Designing a minibinder against a Methanococcus selenium-binding protein

The target is selenium-binding protein from Methanococcus, possibly one domain of it: MVFEGKFIITTADDIPGLGLYYMGIVSAESDNVDAIVEALKEKVLAKGGMGLVAFRITHADGKYLGYGTAVKADEGQFTMA

The starting minibinder is: GLDVRDTPSGDIWIDIDPERATISETRRAIRVIAEAIREEEGKGEQSDDVRMQIFILKIILRSLRRLLRRKEAEAQ

Predicted structure:
């Protein structure tokens, strides 16, 4: 199944009120910020995640480095709602 | 200190610094998330993935509303 929901990208370290599984750091480097975001999204989706927290981007020597922590929601929290 | 976007590619971007967020920025962010929820709820069929997404967006909305109330209280 292709991912059909909205992908969440946040500079915050978490989503308050939502339990998360933290699935590790992903990173991407490019001279184009939109390309970084798409690459990070692809890496998170490949891990089975639905979002990226602690998103940061730096710029040096004409290149951007973007990174963050891949996450997915704790499904038990959803089924109990 | 707060910019929330619902991009054409279907991503929700949240660039947040709660200490620097203004009341105006927070109200705009709430509107963006509320609109995203209505968009997802307006789809005719809702897979488990879409229902999970709506749940997550509602949690974000509550968090933003809590932030707005804090900012309004600080302004008194």
């Amino acid at each position: 199944m292709v991912f059909e929901g909205k992908f969440i990208i946040t500079t915050a370290d978490d989503i308050p009120g939502l339990g998360l599984y933290y699935m590790g750091i992903v990173s991407a480097e490019s001279d184009n910020v939109d390309a970084i975001v798409e690459a990070l999204k692809e890496k998170v989706l490949a891990k089975g995640g639905m979002g990226l927290v602690a998103f940061r981007i730096t710029h040096a020597d004409g290149k951007y480095l973007g990174y963050g922590t891949a996450v997915k929601a704790d499904e038990g929290q959803f089924t109990m709602a | 200190g707060l910019d929330v976007r619902d991009t054409p590619s279907g991503d929700i971007w949240i660039d947040i610094d709660p200490e620097r967020a203004t009341i105006s920025e927070t109200r705009r962010a709430i509107r963006v998330i509320a609109e995203a929820i209505r968009e997802e709820e307006g789809k005719g069929e809702q897979s488990d993935d879409v229902r999970m997404q709506i749940f997550i967006l509602k949690i974000i909305l509550r968090s933003l509303r809590r932030l707005l109330r804090r900012k309004e209280a600080e302004a008194q």

Every structure and binding effect described here is computed, and none is measured.

The first candidate makes the change I56D in the binder's second helix, where Ile56 rests against target Leu18. Predicted affinity is far lower than for the starting design, our initial incumbent. The model cannot place this candidate reliably, but a likely cause is the cost of stripping water from a carboxylate beside a nonpolar side chain.

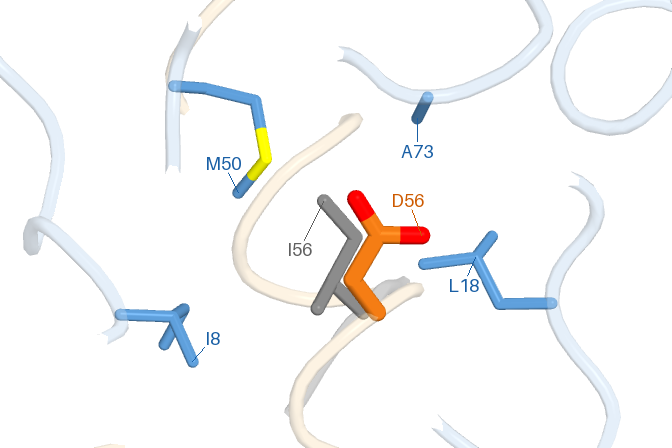
I56D is overlaid on the incumbent's pose near target Leu18 and Met50, with the old side chain gray, the new one orange and target residues blue. These views use one predicted model apiece and draw its polar contacts as dashes; the text counts only contacts that most of the models share.

D48K reverses a charge on the same helix, where Asp48 only grazes target Phe78. The change is predicted to be neutral and is not kept. Lysine makes just as little contact, suggesting that the position is peripheral in this pose.

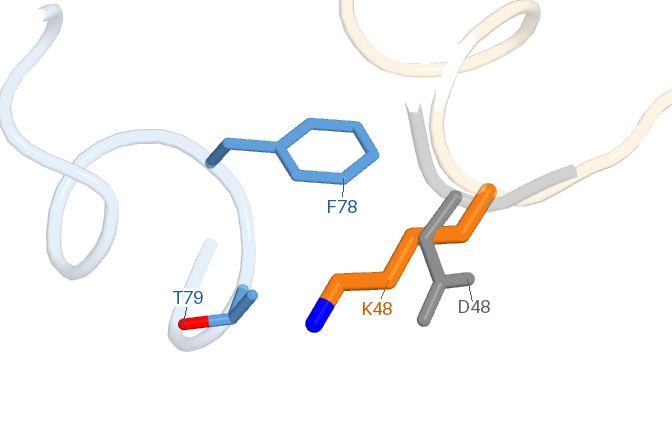
D48K is shown near target Phe78 and Thr79.

M52F and I59W come together. Binder Met52 lies against target Glu75 and Phe78, and binder Ile59 against target Gly17 and Leu18. The pair underperforms in silico and yields no dependable structure. The aromatic rings may not fit along this helix face, although neither can be blamed individually.

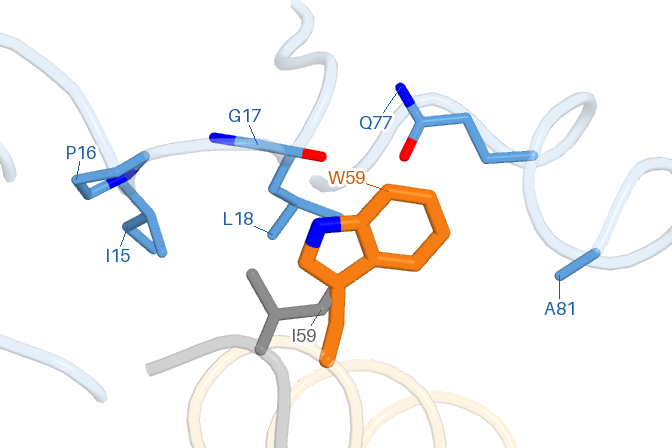
I59W is shown with target Gly17, Leu18 and Gln77.

D6Y and G10Y put tyrosines on the binder's first and second strands. Asp6 forms a salt bridge with target Lys6, while Gly10 brushes target Gly5, Lys6 and Phe7. This candidate is much less likely to bind, by the model, and its placement is uncertain. A ring may not fit where glycine sat, but the two effects are not separated.

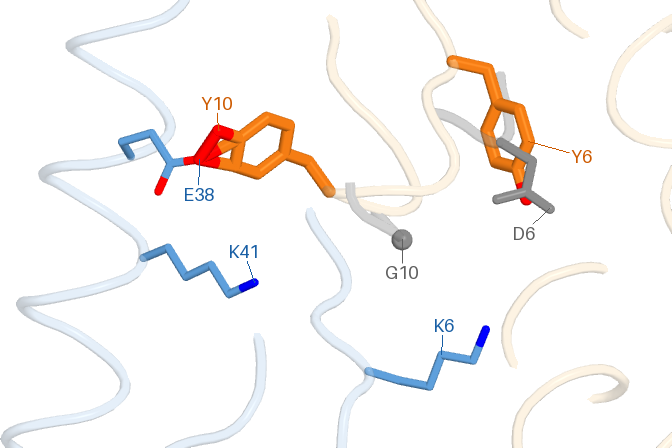
G10Y and D6Y appear with target Lys6, Glu38 and Lys41.

I12Y alters the binder's second strand. Ile12 nestles against target Lys6 and Ile8, and its backbone hydrogen-bonds to those of target Phe7 and Ile9. The change is expected to reduce affinity. No trustworthy pose emerges; perhaps the larger ring keeps the two strands from pairing closely.

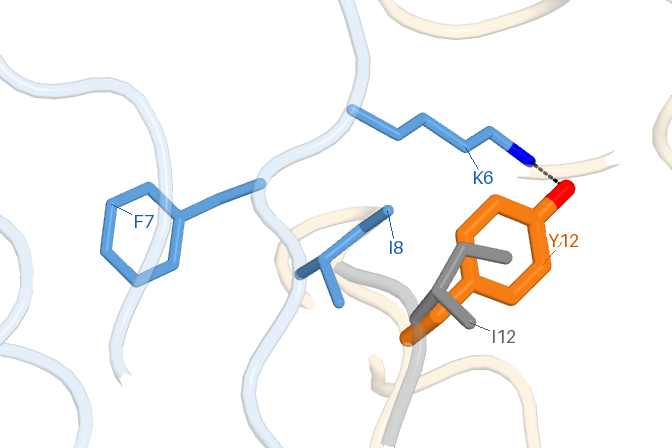
I12Y is shown beside target Lys6, Phe7 and Ile8.

I12T gives the same position, next to target Lys6 and Ile8, a smaller side chain. Predicted affinity is much lower, again without a reliable pose. Threonine retains isoleucine's strand-friendly branching but is shorter and carries a hydroxyl, so branching without enough nonpolar surface seems insufficient.

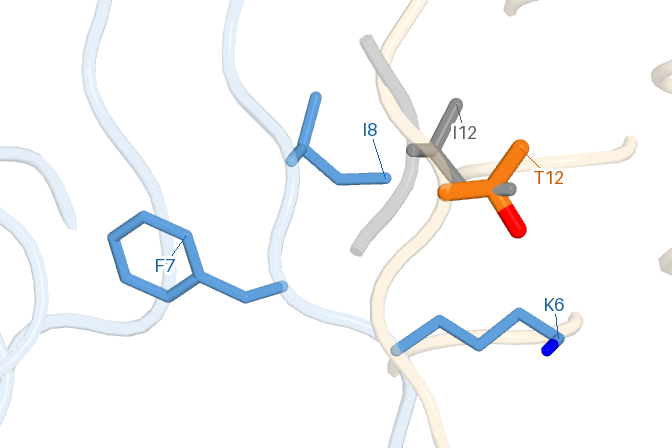
I12T is overlaid on the incumbent's pose beside target Lys6, Phe7 and Ile8.

In I59R, arginine replaces the binder isoleucine that touches target Gly17 and Leu18. It is predicted to be deleterious, and the model settles on no clear complex. A long, charged side chain probably suits this nonpolar patch less well than a compact hydrocarbon.

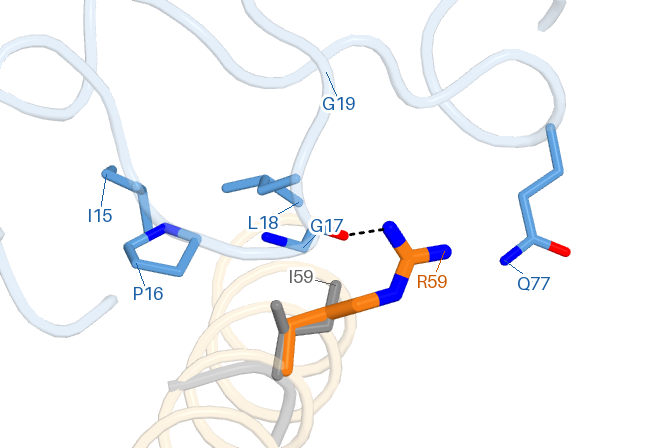
I59R appears with target Ile15, Pro16, Gly17 and Leu18.

I12D is combined with Q53E. Binder Ile12 contacts target Lys6 and Ile8, while binder Gln53, on the second helix, meets target Gly5 and Lys6 and hydrogen-bonds to the latter's backbone. The candidate greatly underperforms in silico and cannot be placed with confidence. Either new carboxylate could be costly to bury.

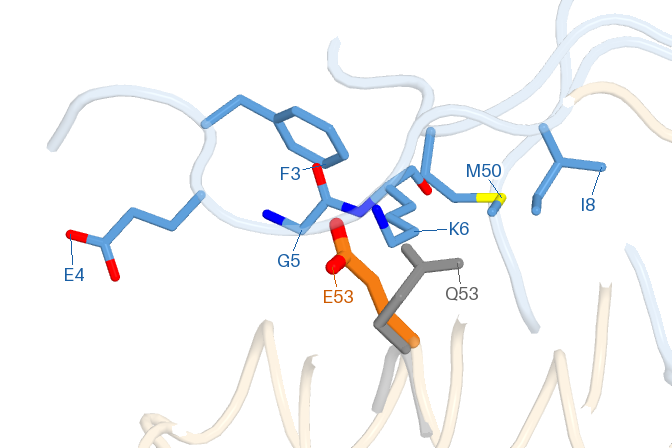
Q53E is overlaid on the incumbent's pose near target Glu4, Gly5 and Lys6.

I12D alone replaces the isoleucine beside target Lys6 and Ile8 while leaving binder Gln53 intact. Predicted affinity is again far lower, with no dependable pose. This change could therefore account for the previous result, leaving the effect of Q53E unknown. All three replacements at position 12 point to a need for a medium-sized nonpolar side chain.

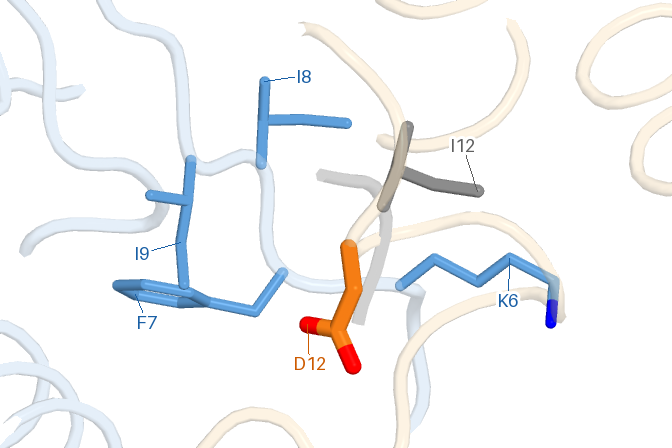
I12D is overlaid on the incumbent's pose beside target Lys6, Ile8 and Ile9.

Q53S shortens the binder residue that meets target Gly5 and Lys6. It is expected to enhance affinity greatly, and this candidate becomes the incumbent. Serine keeps both contacts and the hydrogen bond to the target Lys6 backbone. Elsewhere, binder Asp49 reaches target Phe3, binder Lys43 hydrogen-bonds to the target Glu4 backbone, and the binder Ser9 backbone bonds to target Lys41. Target Lys6 loses its contact with binder Ala36 and its salt bridge with binder Glu40. The smaller side chain plausibly lets the helix settle against the target's N-terminal loop.

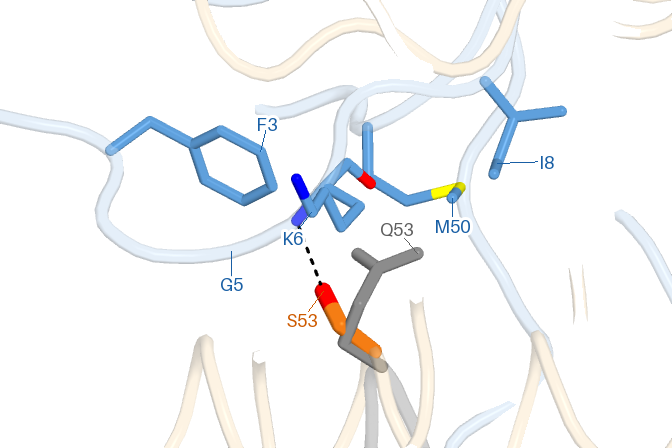
Q53S is shown with target Phe3, Gly5 and Lys6.

I16Q changes a binder strand residue whose backbone hydrogen-bonds to target Thr11. The candidate underperforms the new incumbent in silico. The bond persists, glutamine touches target Ala12, and binder Trp13 gains contact with target Ile9, so the contacts do not explain the decline.

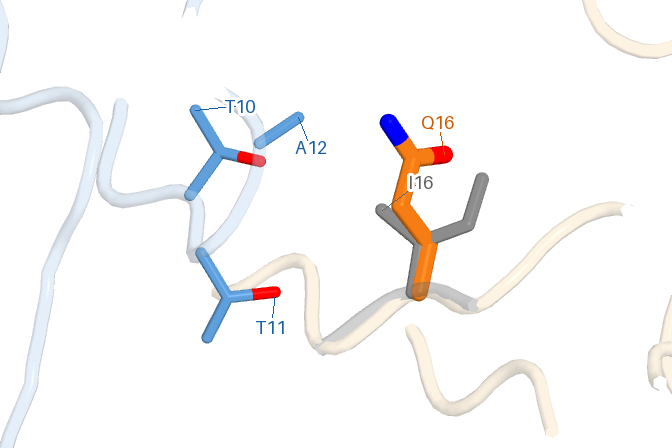
I16Q appears beside target Thr10, Thr11 and Ala12.

W13L is paired with D48K. On the binder's second strand, Trp13 leans on target Val37 and Phe55, while binder Asp48 has no lasting partner. Predicted affinity is higher, and both changes join Q53S in the incumbent. Leu13 sits against target Ile9, and Lys48 forms a salt bridge with target Glu75. Binder Ser9 also hydrogen-bonds to target Glu38, and binder Ile16 touches target Ala12. The earlier neutrality of D48K hints that leucine matters, but lysine made no salt bridge in that background, so either change may contribute.

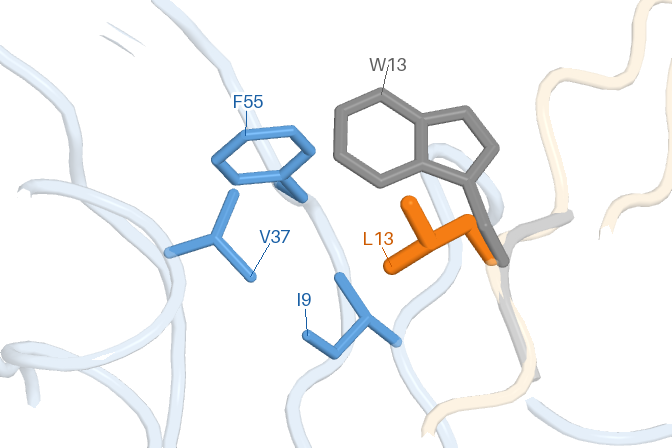
W13L is shown with target Ile9, Val37 and Phe55.

D49W replaces a binder helix aspartate that contacts target Phe3 and Glu4 and hydrogen-bonds to the Glu4 backbone. By the model, this candidate is less likely to bind. Tryptophan only skims target Phe3, Glu4, Gly5 and Met50, apparently giving up the hydrogen bond without finding a snug fit in return.

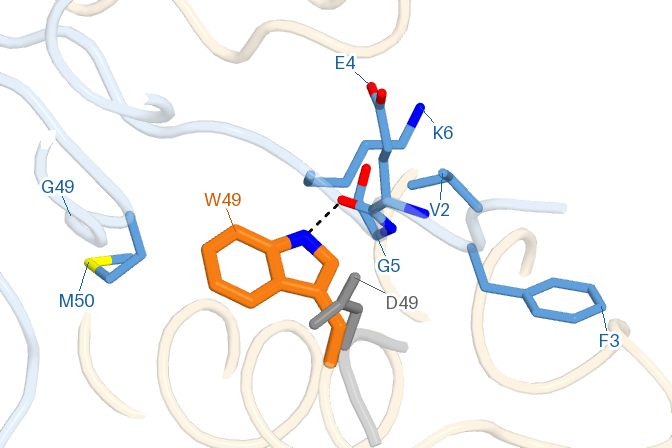
D49W appears with target Phe3, Glu4, Gly5 and Met50.

D11I removes a charge from the binder's second strand, where Asp11 forms a salt bridge with target Lys41 but lies near the similarly negative target Glu38. The change is predicted to be beneficial and is carried forward. Isoleucine fits against target Ile9, Val37, Glu38 and Lys41. Added nonpolar contact and relief from repulsion probably outweigh the lost salt bridge; even charged residues offer hydrocarbon stems for packing.

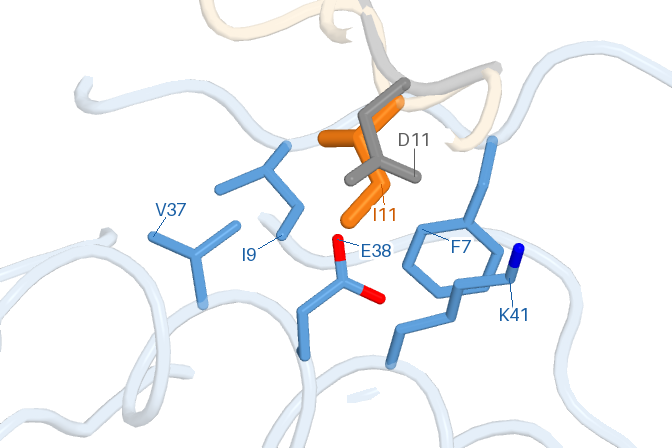
D11I is shown among target Ile9, Val37, Glu38 and Lys41.

D6A trims the binder aspartate that pairs with target Lys6. Predicted affinity is essentially unchanged, and the incumbent stays. Alanine makes no persistent contact, but binder Glu40 forms a salt bridge with that lysine, which may compensate.

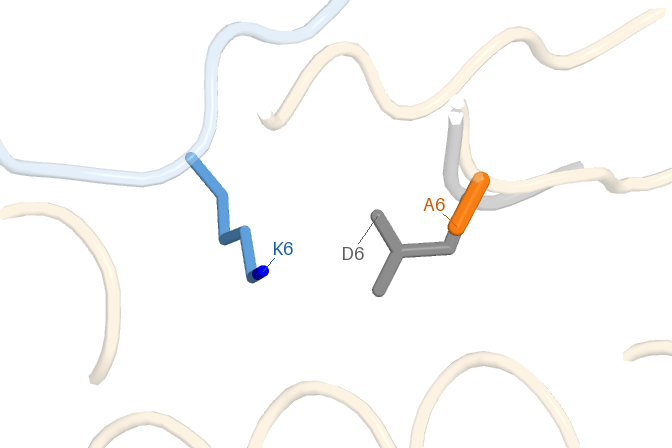
D6A is shown near target Lys6.

I14W and M52K are made together. Binder Ile14 touches target Thr10 and pairs its backbone with target Ile9 and Thr11, while binder Met52 lies among target Met50, Glu75 and Phe78. The combination is predicted to be strongly deleterious. Both positions keep their contacts, Trp14 adds a backbone hydrogen bond to target Thr10, and Lys52 forms a salt bridge with target Glu75. However, binder Lys48 loses its own bridge to that glutamate, binder Asp49 its hydrogen bond to target Glu4, and binder Arg51 its contact with target Phe78. Burying lysine among nonpolar groups may be costly, but tryptophan could also be responsible.

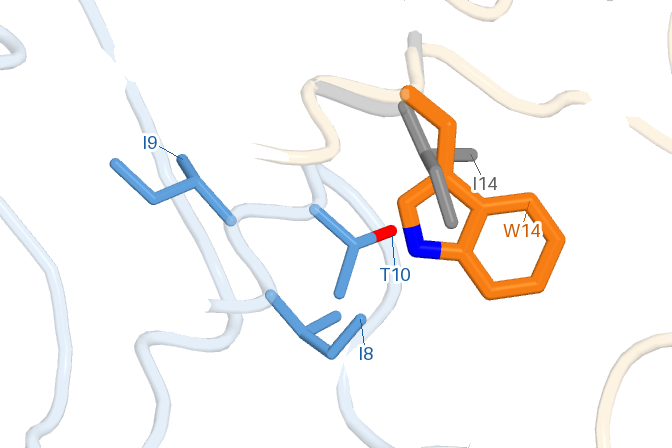
I14W appears beside target Ile8, Ile9 and Thr10.

V50I adds one carbon to a binder helix residue resting on target Glu4. It performs on a par with the incumbent in silico and is not retained. Isoleucine keeps that contact, and binder Asp6 now presses against target Lys6. Binder Asp49 loses its hold on target Glu4, and binder Ser53 its packing against target Lys6. The extra bulk seems to rearrange contacts without net benefit.

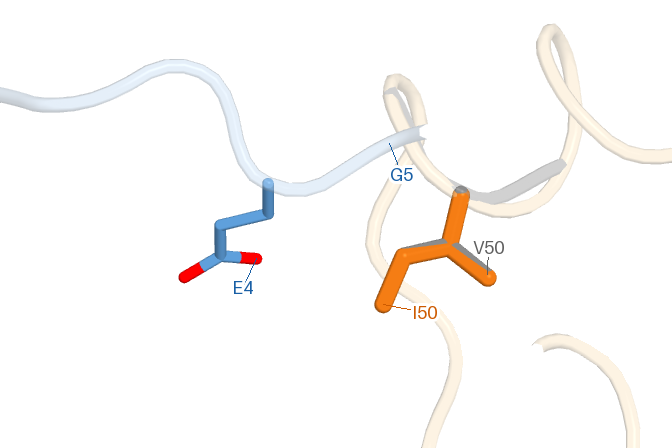
V50I is shown with target Glu4 and Gly5.

S53H puts a ring in place of the binder serine next to target Gly5 and Lys6. It is expected to reduce affinity. Histidine touches target Phe3 and Gly5 and hydrogen-bonds to the target backbone at Glu4 and Lys6, while binder Glu40 gains a salt bridge with that lysine. Yet binder Lys43 and Asp49 lose their hydrogen bonds to target Glu4, and Asp49 leaves target Phe3. As with glutamine, a larger residue here appears to displace its neighbors from the loop.

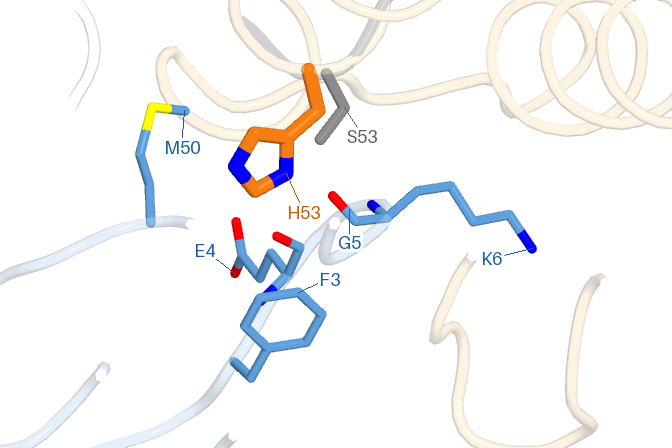
S53H appears with target Phe3, Glu4, Gly5 and Lys6.

S9F accompanies I11Q. Binder Ser9, in a loop, hydrogen-bonds to target Glu38 and, through its backbone, to target Lys41; binder Ile11 contacts both, along with target Ile9 and Val37. Predicted affinity is far lower, and no reliable pose results. Losing the serine hydroxyl, the isoleucine's nonpolar packing, or both could explain this.

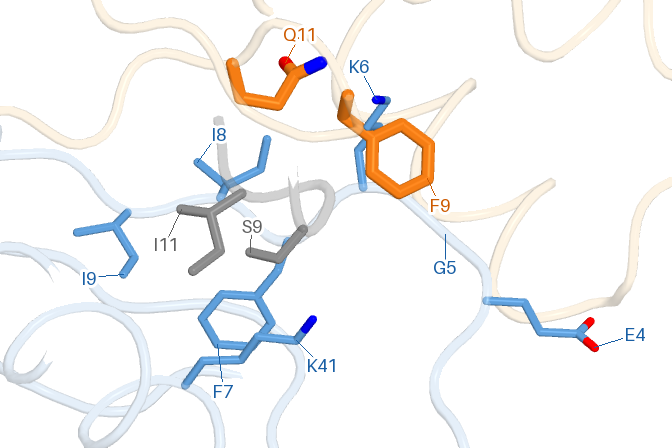
I11Q and S9F are overlaid on the incumbent's pose near target Phe7, Ile9 and Lys41.

The best design overall carries D11I, W13L, D48K and Q53S, and far outperforms the start in silico, with a confidently predicted interface: GLDVRDTPSGIILIDIDPERATISETRRAIRVIAEAIREEEGKGEQSKDVRMSIFILKIILRSLRRLLRRKEAEAQ

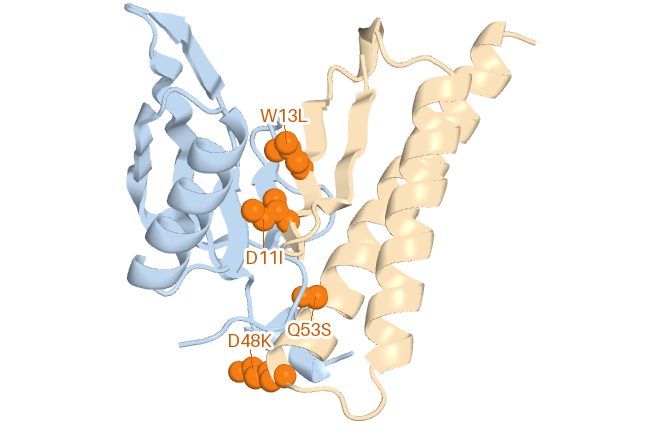
The final complex shows the target in pale blue and the binder in pale orange, with side chains that differ from the start as orange spheres.

Against this target, the predictions favor a binder strand, spanning positions 10 to 14, whose backbone pairs with target Phe7, Ile9 and Thr11. Its preferred side chains are moderately sized and nonpolar: Ile12 against target Lys6 and Ile8, and Ile11 against target Ile9 and Val37. Binder Leu13 and Ile14 fit this pattern, although neither position is tested alone.

They also favor a second helix that presents Ile56, Ile59 and Ile60 to the patch around target Ile15 and Leu18, and Met52 and Phe55 to target Phe78. Beside the target's N-terminal loop, small hydrogen-bonding residues do best, namely binder Ser53 and Asp49. Individual salt bridges seem less decisive: those from binder positions 6 and 11 can be given up, and the value of the one from Lys48 is unresolved. The predictions argue against charge at binder positions 12, 56 and 59, polar or aromatic replacements at 12, and bulky side chains at 49 and 53.